Q: Which surface of the target, the putative regulatory protein Pmob_0099 from Petrotogaceae, does this antibody Fv cover?

Target: MYGLINIGFGNIVVGDRVIAIVSPTSQPLKRLKEIAEQQGKLLEVNHGRKTRAFIITDSGHVIASAIQPETITNRFLQNYYDIEKVLDKIRKEVL

Starting design: VH: EVQLQQSGTVLARPGASVKMSCEASGYSFTNSVSHWVKQRPGQGLEWIGAIIIRIGAPSYIQKFKGKAKLTAVTSTTSVYMELSSLTNEDSAVYYCTLFDIITGLHYWGQGTLVTVSA VL: EIVLTQSPVTLSVTPGDSVSLSCRASRDIDEYLHWFQQTSHESPRLLIKYADTLVSGIPSRFSGSGSGTDFTLSINSVETEDFGMYFCQQVNNLPLTFGGGTKLEIK

Folding the sequences together gives this model.
């Protein structure tokens, strides 16, 4: 549905496995990062730069990215439209 | 069939905030993107932004960043838009829409009229 | 931000006339343009998606054409229910944008 999403530095996440994109500024989010780290599910793909977003997956992984949350959201939305364009062509051919 | 029911008319004073709702009925709400559109009386359509419902992730046109806030609640199949620091220029009809990528169908709510007056 | 310029602003016609409405994009948007109709006191409805695809349930007198930057909505033999506002919308790039609209009115 959302395909593959670039999350910075050539790293890719499966968009359909993402359940949240959040800003790193709150105390509950620090706890979520800590829990994921304890479970071996914290992935840091910020390459030493300031974390701008946490991407939460349905597997419980927490991915720290240097990309702003809205930028990642726009990539989801663009993929969503690109996929619908393909689906629309397929619907026309089947009919 | 998806139907979108928007909350009722809002009368507000300048400087206030308003939160309006859009409740969906039907299947596949969480797999959809909700778009919001402004229309001032006798004028054209203005895209405000969109929210990816499953993720709760919004995106806005620059003009509405800091003015509009979109949120989604999947348990009630609802999307909300909050407008802050209201002025007379915010007096408009606000439409919620829902696009279902699987079916390719577009749904429009009936609109919420917001009137801002001193 | 992609700007859509619709012309004419107002088009006065008699029922039975055939008309064409123009939408021009500030840059290439391929075929990714929708056309909407809005009659008084109602929500807009989608007529044509992706420049030329007629939406199910829309009368066949409506058609769309164009690609790149120049797009046309055609109404063959205007009926009285067709009077109202027509908007184009590009869906090629975020932010999504609308044209300013064309008013189709009775002469």
């Amino acid at each position: 549905m959302y395909g593959l999403i670039n999350i910075g530095f050539g790293n890719i996440v499966v968009g359909d496995r993402v359940i949240a994109i959040v800003s790193p500024t709150s105390q509950p989010l620090k706890r979520l990062k800590e829990i994921a780290e304890q479970q071996g599910k914290l992935l840091e793909v910020n390459h030493g730069r300031k974390t701008r977003a946490f991407i939460i997956t349905d597997s419980g992984h927490v991915i720290a990215s240097a990309i702003q949350p809205e930028t990642i959201t726009n990539r989801f939305l663009q993929n969503y439209y690109d996929i619908e364009k393909v689906l629309d062509k397929i619907r026309k051919e089947v009919l | 069939e998806v139907q979108l029911q928007q909350s009722g008319t809002v009368l507000a004073r300048p400087g206030a905030s308003v939160k309006m709702s859009c409740e969906a009925s039907g299947y596949s709400f969480t797999n959809s993107v909700s778009h919001w559109v402004k229309q001032r009386p006798g004028q054209g359509l203005e895209w405000i932004g969109a929210i990816i419902i499953r993720i709760g992730a919004p995106s806005y046109i620059q003009k509405f960043k800091g003015k509009a806030k979109l949120t989604a609640v999947t348990s009630t199949t609802s999307v909300y838009m909050e407008l802050s620091s209201l002025t007379n220029e915010d007096s408009a009809v606000y439409y919620c829409t829902l696009f279902d990528i699987i079916t390719g169908l577009h749904y429009w709510g009936q609109g919420t009229l917001v009137t801002v007056s001193a | 931000e992609i700007v859509l310029t619709q012309s004419p602003v107002t088009l006065s016609v008699t029922p039975g006339d055939s008309v064409s409405l123009s939408c021009r994009a500030s840059r290439d948007i391929d075929e990714y343009l929708h056309w909407f109709q809005q009659t008084s006191h109602e929500s807009p409805r989608l007529l044509i998606k992706y420049a030329d695809t007629l939406v199910s349930g829309i009368p066949s007198r409506f058609s769309g054409s164009g690609s790149g930057t120049d797009f046309t909505l055609s109404i063959n033999s205007v009926e009285t229910e067709d009077f109202g506002m027509y908007f184009c919308q590009q869906v090629n790039n975020l932010p999504l944008t609308f044209g300013g609209g064309t008013k189709l009115e009775i002469k």

A: Mainly the helices near the C-terminus, plus the N-terminus and a short strand. Every structure and change in binding here is computed, not measured. Antibody residues carry HC or LC for heavy or light chain, and unprefixed residues are the target's. Numbering is sequential along each chain.

Q: The first trial is HC P58T, at a CDR-H2 proline that grazes Glu70 and Thr73. What happens?

A: Computed binding holds level, so the starting design remains the running best. Threonine is just as peripheral, which probably explains it.

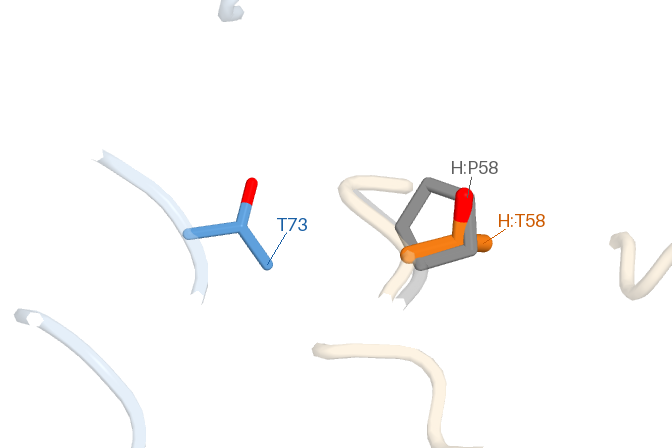
HC P58T beside Thr73, with the old side chain gray, the new one orange and the target blue. These views use one predicted model apiece and draw its polar contacts as dashes; the text counts only contacts that most of the models share.

Q: What about HC R54W, S59H and I101E? The arginine hydrogen-bonds to the Gly15 and Val18 backbones, and the serine to Glu70 and Asn74. The isoleucine lies against Met1, Tyr80, Ile83 and Glu84.

A: The modelled interface deteriorates badly, with no reliable placement of the antibody. Lost CDR-H2 hydrogen bonds or a new acid near Glu84 could be responsible.

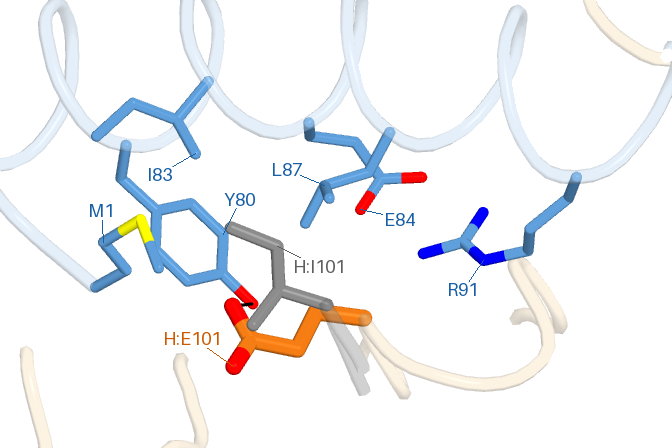
HC I101E among Met1, Tyr80, Ile83 and Glu84.

Q: Suppose HC P58T returns with HC I101T, at that same CDR-H3 isoleucine, and LC N93K, where asparagine skims Gln78?

A: This is a better predicted binder, and all three mutations carry forward. HC Thr101 hydrogen-bonds to the Met1 backbone and rests against Tyr2 and Tyr80, while the other two stay marginal. A small polar residue may suit the N-terminus, though its contribution is not isolated.

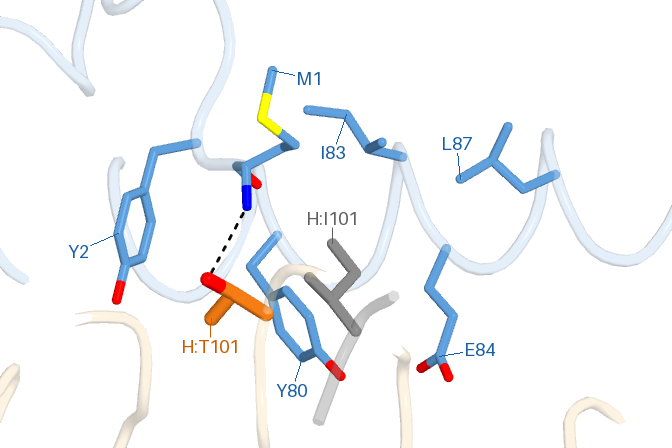
HC I101T with Met1, Tyr2 and Tyr80.

Q: Next come HC R54H, LC Y32D and LC L96M. The arginine holds the Gly15 and Val18 backbones, the tyrosine contacts Tyr81, Asp82 and Lys85, and the leucine meets Tyr81. The result?

A: Computed binding goes down sharply. Methionine still meets Tyr81, but histidine reaches only Tyr2, and aspartate only Lys85. The aspartate's salt bridge apparently cannot repay the lost hydrogen bonds and aromatic packing.

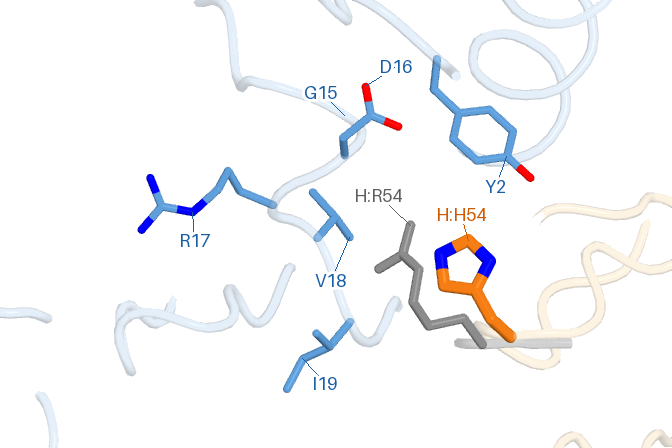
HC R54H near Tyr2, Gly15, Asp16 and Val18.

Q: How about HC A57L, HC S59F and LC Y50H? The alanine sits against Thr73, the serine bonds to Glu70 and Asn74, and the CDR-L2 tyrosine lies along Glu84, Lys85 and Asp88, hydrogen-bonding to Glu84 and the Tyr81 backbone.

A: It is expected to be a far weaker binder, and its contacts are too uncertain to describe. Two larger side chains may crowd CDR-H2.

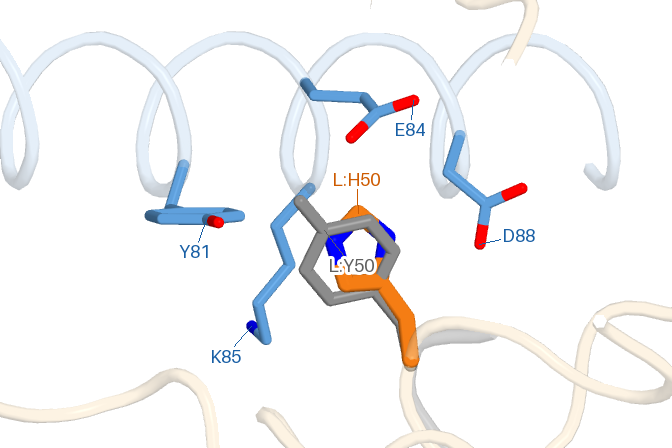
LC Y50H laid onto the earlier pose, with Tyr81, Glu84, Lys85 and Asp88.

Q: And HC S59E, at the same serine, with HC G104A and LC T53I? The glycine brushes Glu84, and the threonine hydrogen-bonds to Asp88.

A: A much poorer predicted binder results, without a dependable pose. Glutamate might repel Glu70, and isoleucine lacks the hydroxyl that suits Asp88.

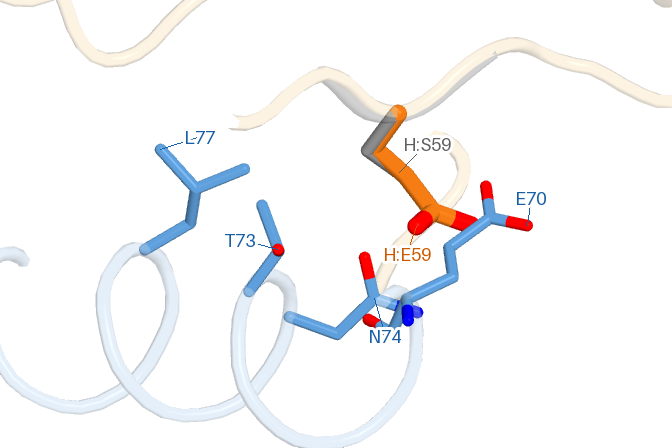
HC S59E laid onto the earlier pose, near Glu70, Thr73 and Asn74.

Q: What do HC A57V, HC T101V and LC Y50K do? They replace the alanine on Thr73, the threonine bonded to Met1 and the tyrosine along Glu84, Lys85 and Asp88.

A: Computed binding goes down steeply, and no trustworthy arrangement emerges. Losing the threonine hydroxyl or tyrosine ring, or adding bulk near Thr73, could each contribute.

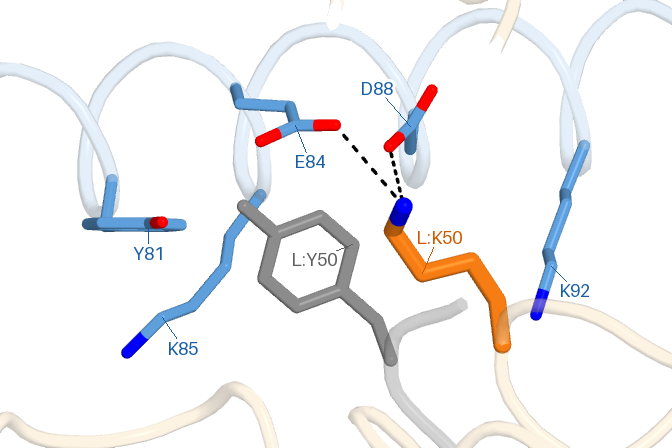
LC Y50K with Tyr81, Glu84, Lys85, Asp88 and Lys92.

Q: What if that alanine on Thr73 changes alone, through HC A57H?

A: The modelled interface deteriorates greatly. Histidine gains a hydrogen bond to the Ile21 backbone, yet HC Ser59 and HC Tyr60 lose theirs to Glu70. The ring probably makes room by displacing its neighbours.

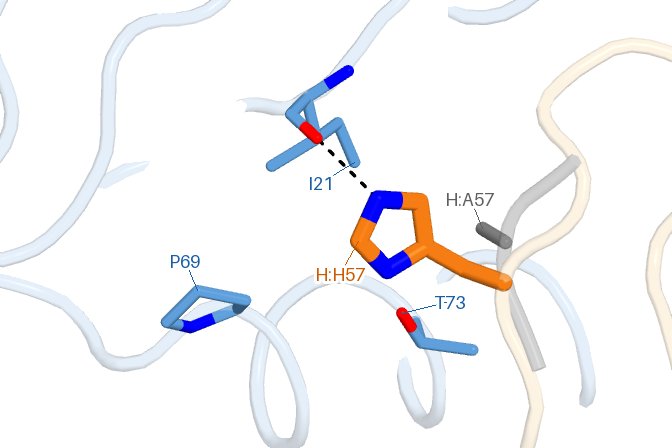
HC A57H beside Ile21, Pro69 and Thr73.

Q: LC V91L lengthens a CDR-L3 side chain touching Tyr81. Does it matter?

A: Predicted binding is about the same, so valine stays. Leucine keeps the Tyr81 contact and its backbone bonds to Gln78, but losses elsewhere, including the bond from LC Thr53 to Asp88, may offset that.

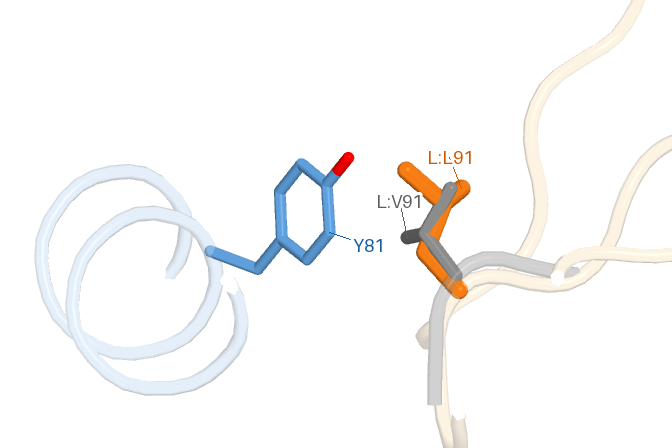
LC V91L next to Tyr81.

Q: Now take HC F99L, HC G104A and LC Y50Q. The phenylalanine rests on Tyr80 and Tyr81, the glycine skims Glu84, and the tyrosine covers Glu84, Lys85 and Asp88. What follows?

A: This one is a poorer predicted binder. Leucine retains both target tyrosines and alanine adds little, while glutamine merely grazes Asp88. Losing the ring of LC Tyr50 is a plausible cause.

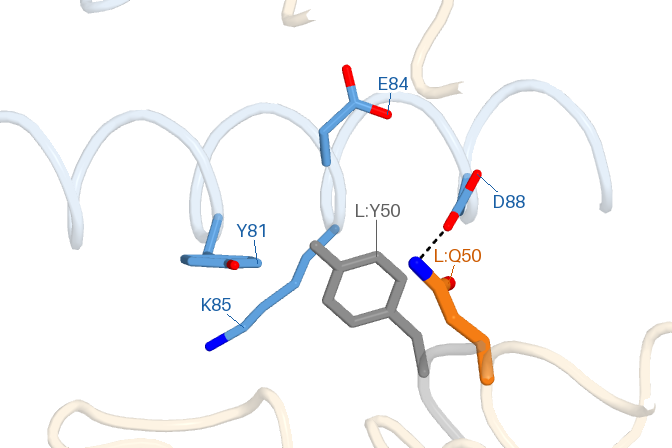
LC Y50Q with Tyr81, Glu84, Lys85 and Asp88.

Q: How do HC N31I, HC H35T and LC L96G fare? The asparagine just reaches Tyr2, while the histidine hydrogen-bonds to Tyr81 and the leucine leans on it.

A: The variant is expected to be a much weaker binder, with no credible pose. Shrinking two side chains around Tyr81 may dismantle its pocket.

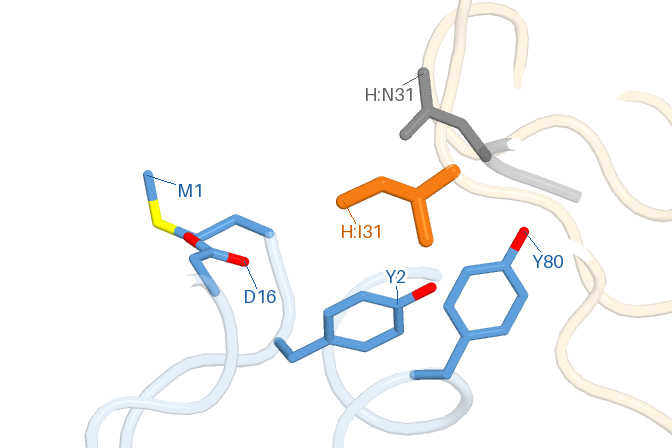
HC N31I near Met1, Tyr2, Asp16 and Tyr80.

Q: HC A57G removes the methyl group against Thr73. What is the effect?

A: Computed binding goes up, giving a new running best. Glycine hardly meets Thr73, but HC Ile55 gains a backbone-to-backbone hydrogen bond with Ile21. The loop can probably settle closer to the strand, although HC Ser59 loses its bond to Glu70.

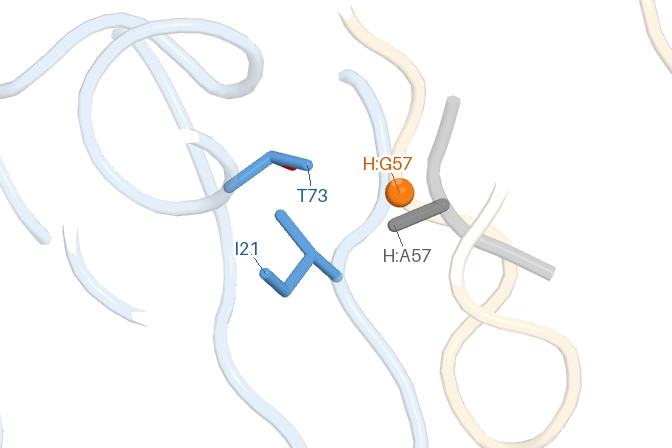
HC A57G beside Ile21 and Thr73.

Q: In that design, HC Phe99 only brushes Tyr81. What does HC F99E do?

A: The modelled interface improves, and the mutation is kept. Glutamate lies against Tyr80 and Tyr81 and hydrogen-bonds to both. Its carboxylate likely accepts bonds from their hydroxyls, an opportunity phenylalanine and leucine miss.

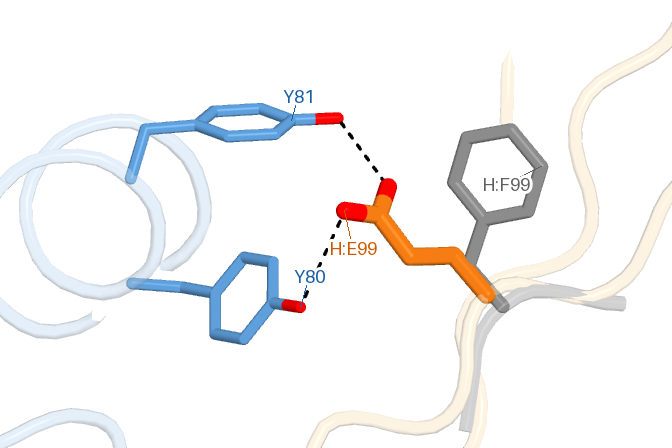
HC F99E with Tyr80 and Tyr81.

Q: Consider HC H35W, LC Y32V and LC K49R. The histidine bonds to Tyr81, the tyrosine contacts Tyr81, Asp82 and Lys85, and the framework lysine sits near the similarly charged Arg91. Which way does it go?

A: Computed binding goes down. Tryptophan preserves the Tyr81 bond, and arginine forms a salt bridge with Asp88 while remaining near Arg91. Valine retains only Lys85, so the missing tyrosine may outweigh the gain.

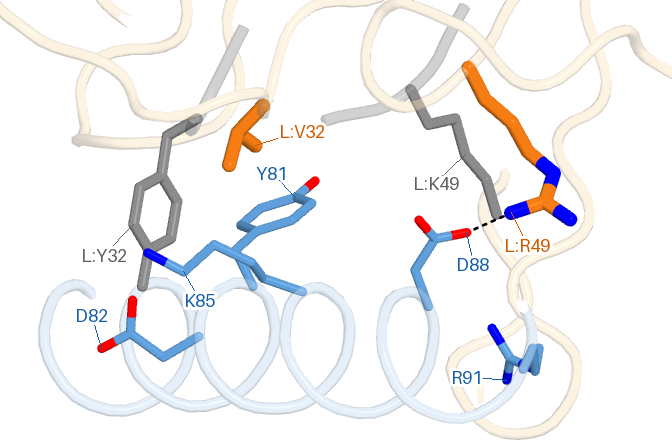
LC Y32V and LC K49R with Tyr81, Asp82, Lys85, Asp88 and Arg91.

Q: And HC I55L, LC D52N and LC L94Q? The isoleucine covers Val18 through Ile21 and Phe76, the aspartate pairs with Lys92, and the leucine touches Asn74 and Leu77.

A: Predicted binding barely moves, and the running best stands. HC Leu55 keeps all but Ala20, LC Asn52 trades the salt bridge for a hydrogen bond, and LC Gln94 meets the same partners. Such similar contacts probably explain the tie.

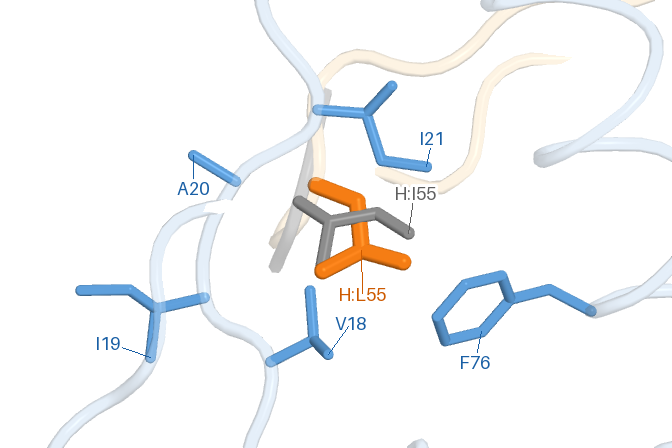
HC I55L against Val18, Ile19, Ala20, Ile21 and Phe76.

Q: What about HC G57R, HC T103K and LC Y50L? The glycine and threonine lightly touch Thr73 and Arg91 respectively, and the tyrosine still spans Glu84, Lys85 and Asp88.

A: The modelled interface deteriorates severely, leaving the pose unresolved. Crowding in CDR-H2, repulsion from Arg91 and the lost ring are all possible reasons.

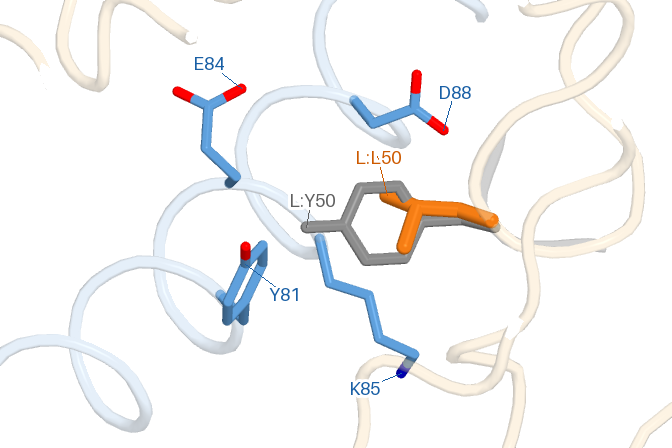
LC Y50L laid onto the earlier pose, with Tyr81, Glu84, Lys85 and Asp88.

Q: Which design is best overall?

A: The one carrying HC A57G, P58T, F99E and I101T with LC N93K, a far better predicted binder than the start.

Final design: VH: EVQLQQSGTVLARPGASVKMSCEASGYSFTNSVSHWVKQRPGQGLEWIGAIIIRIGGTSYIQKFKGKAKLTAVTSTTSVYMELSSLTNEDSAVYYCTLEDTITGLHYWGQGTLVTVSA VL: EIVLTQSPVTLSVTPGDSVSLSCRASRDIDEYLHWFQQTSHESPRLLIKYADTLVSGIPSRFSGSGSGTDFTLSINSVETEDFGMYFCQQVNKLPLTFGGGTKLEIK

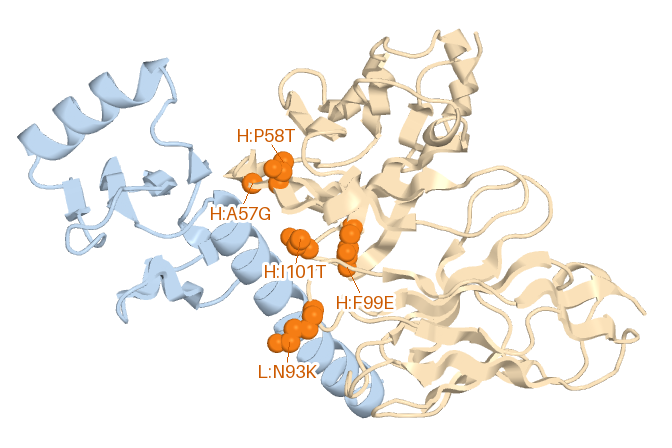
The final complex, with the target pale blue, the binder pale orange and side chains that differ from the start as orange spheres.

Q: So what does this target want from a binder?

A: Single mutations give the clearest lessons: the predictions favor glycine at HC 57, beside the strand, and glutamate at HC 99, facing Tyr80 and Tyr81. Valine or leucine serves at LC 91.

With less certainty, since the mutations came in groups, they favor threonine at HC 101 for Met1, arginine at HC 54 for the Gly15 and Val18 backbones, and a branched hydrophobic residue at HC 55. Along the helical surface, they favor serine at HC 59, tyrosines at LC 32 and LC 50, and a hydrogen-bonding ring at HC 35 with a hydrophobic side chain at LC 96 around Tyr81. Acids at LC 30 and LC 52 meet Lys85 and Lys92, though the latter pairing appears dispensable.

The predictions argue against bulk at HC 57, large or acidic residues at HC 59, and giving up either LC tyrosine, even when the replacement makes a new salt bridge.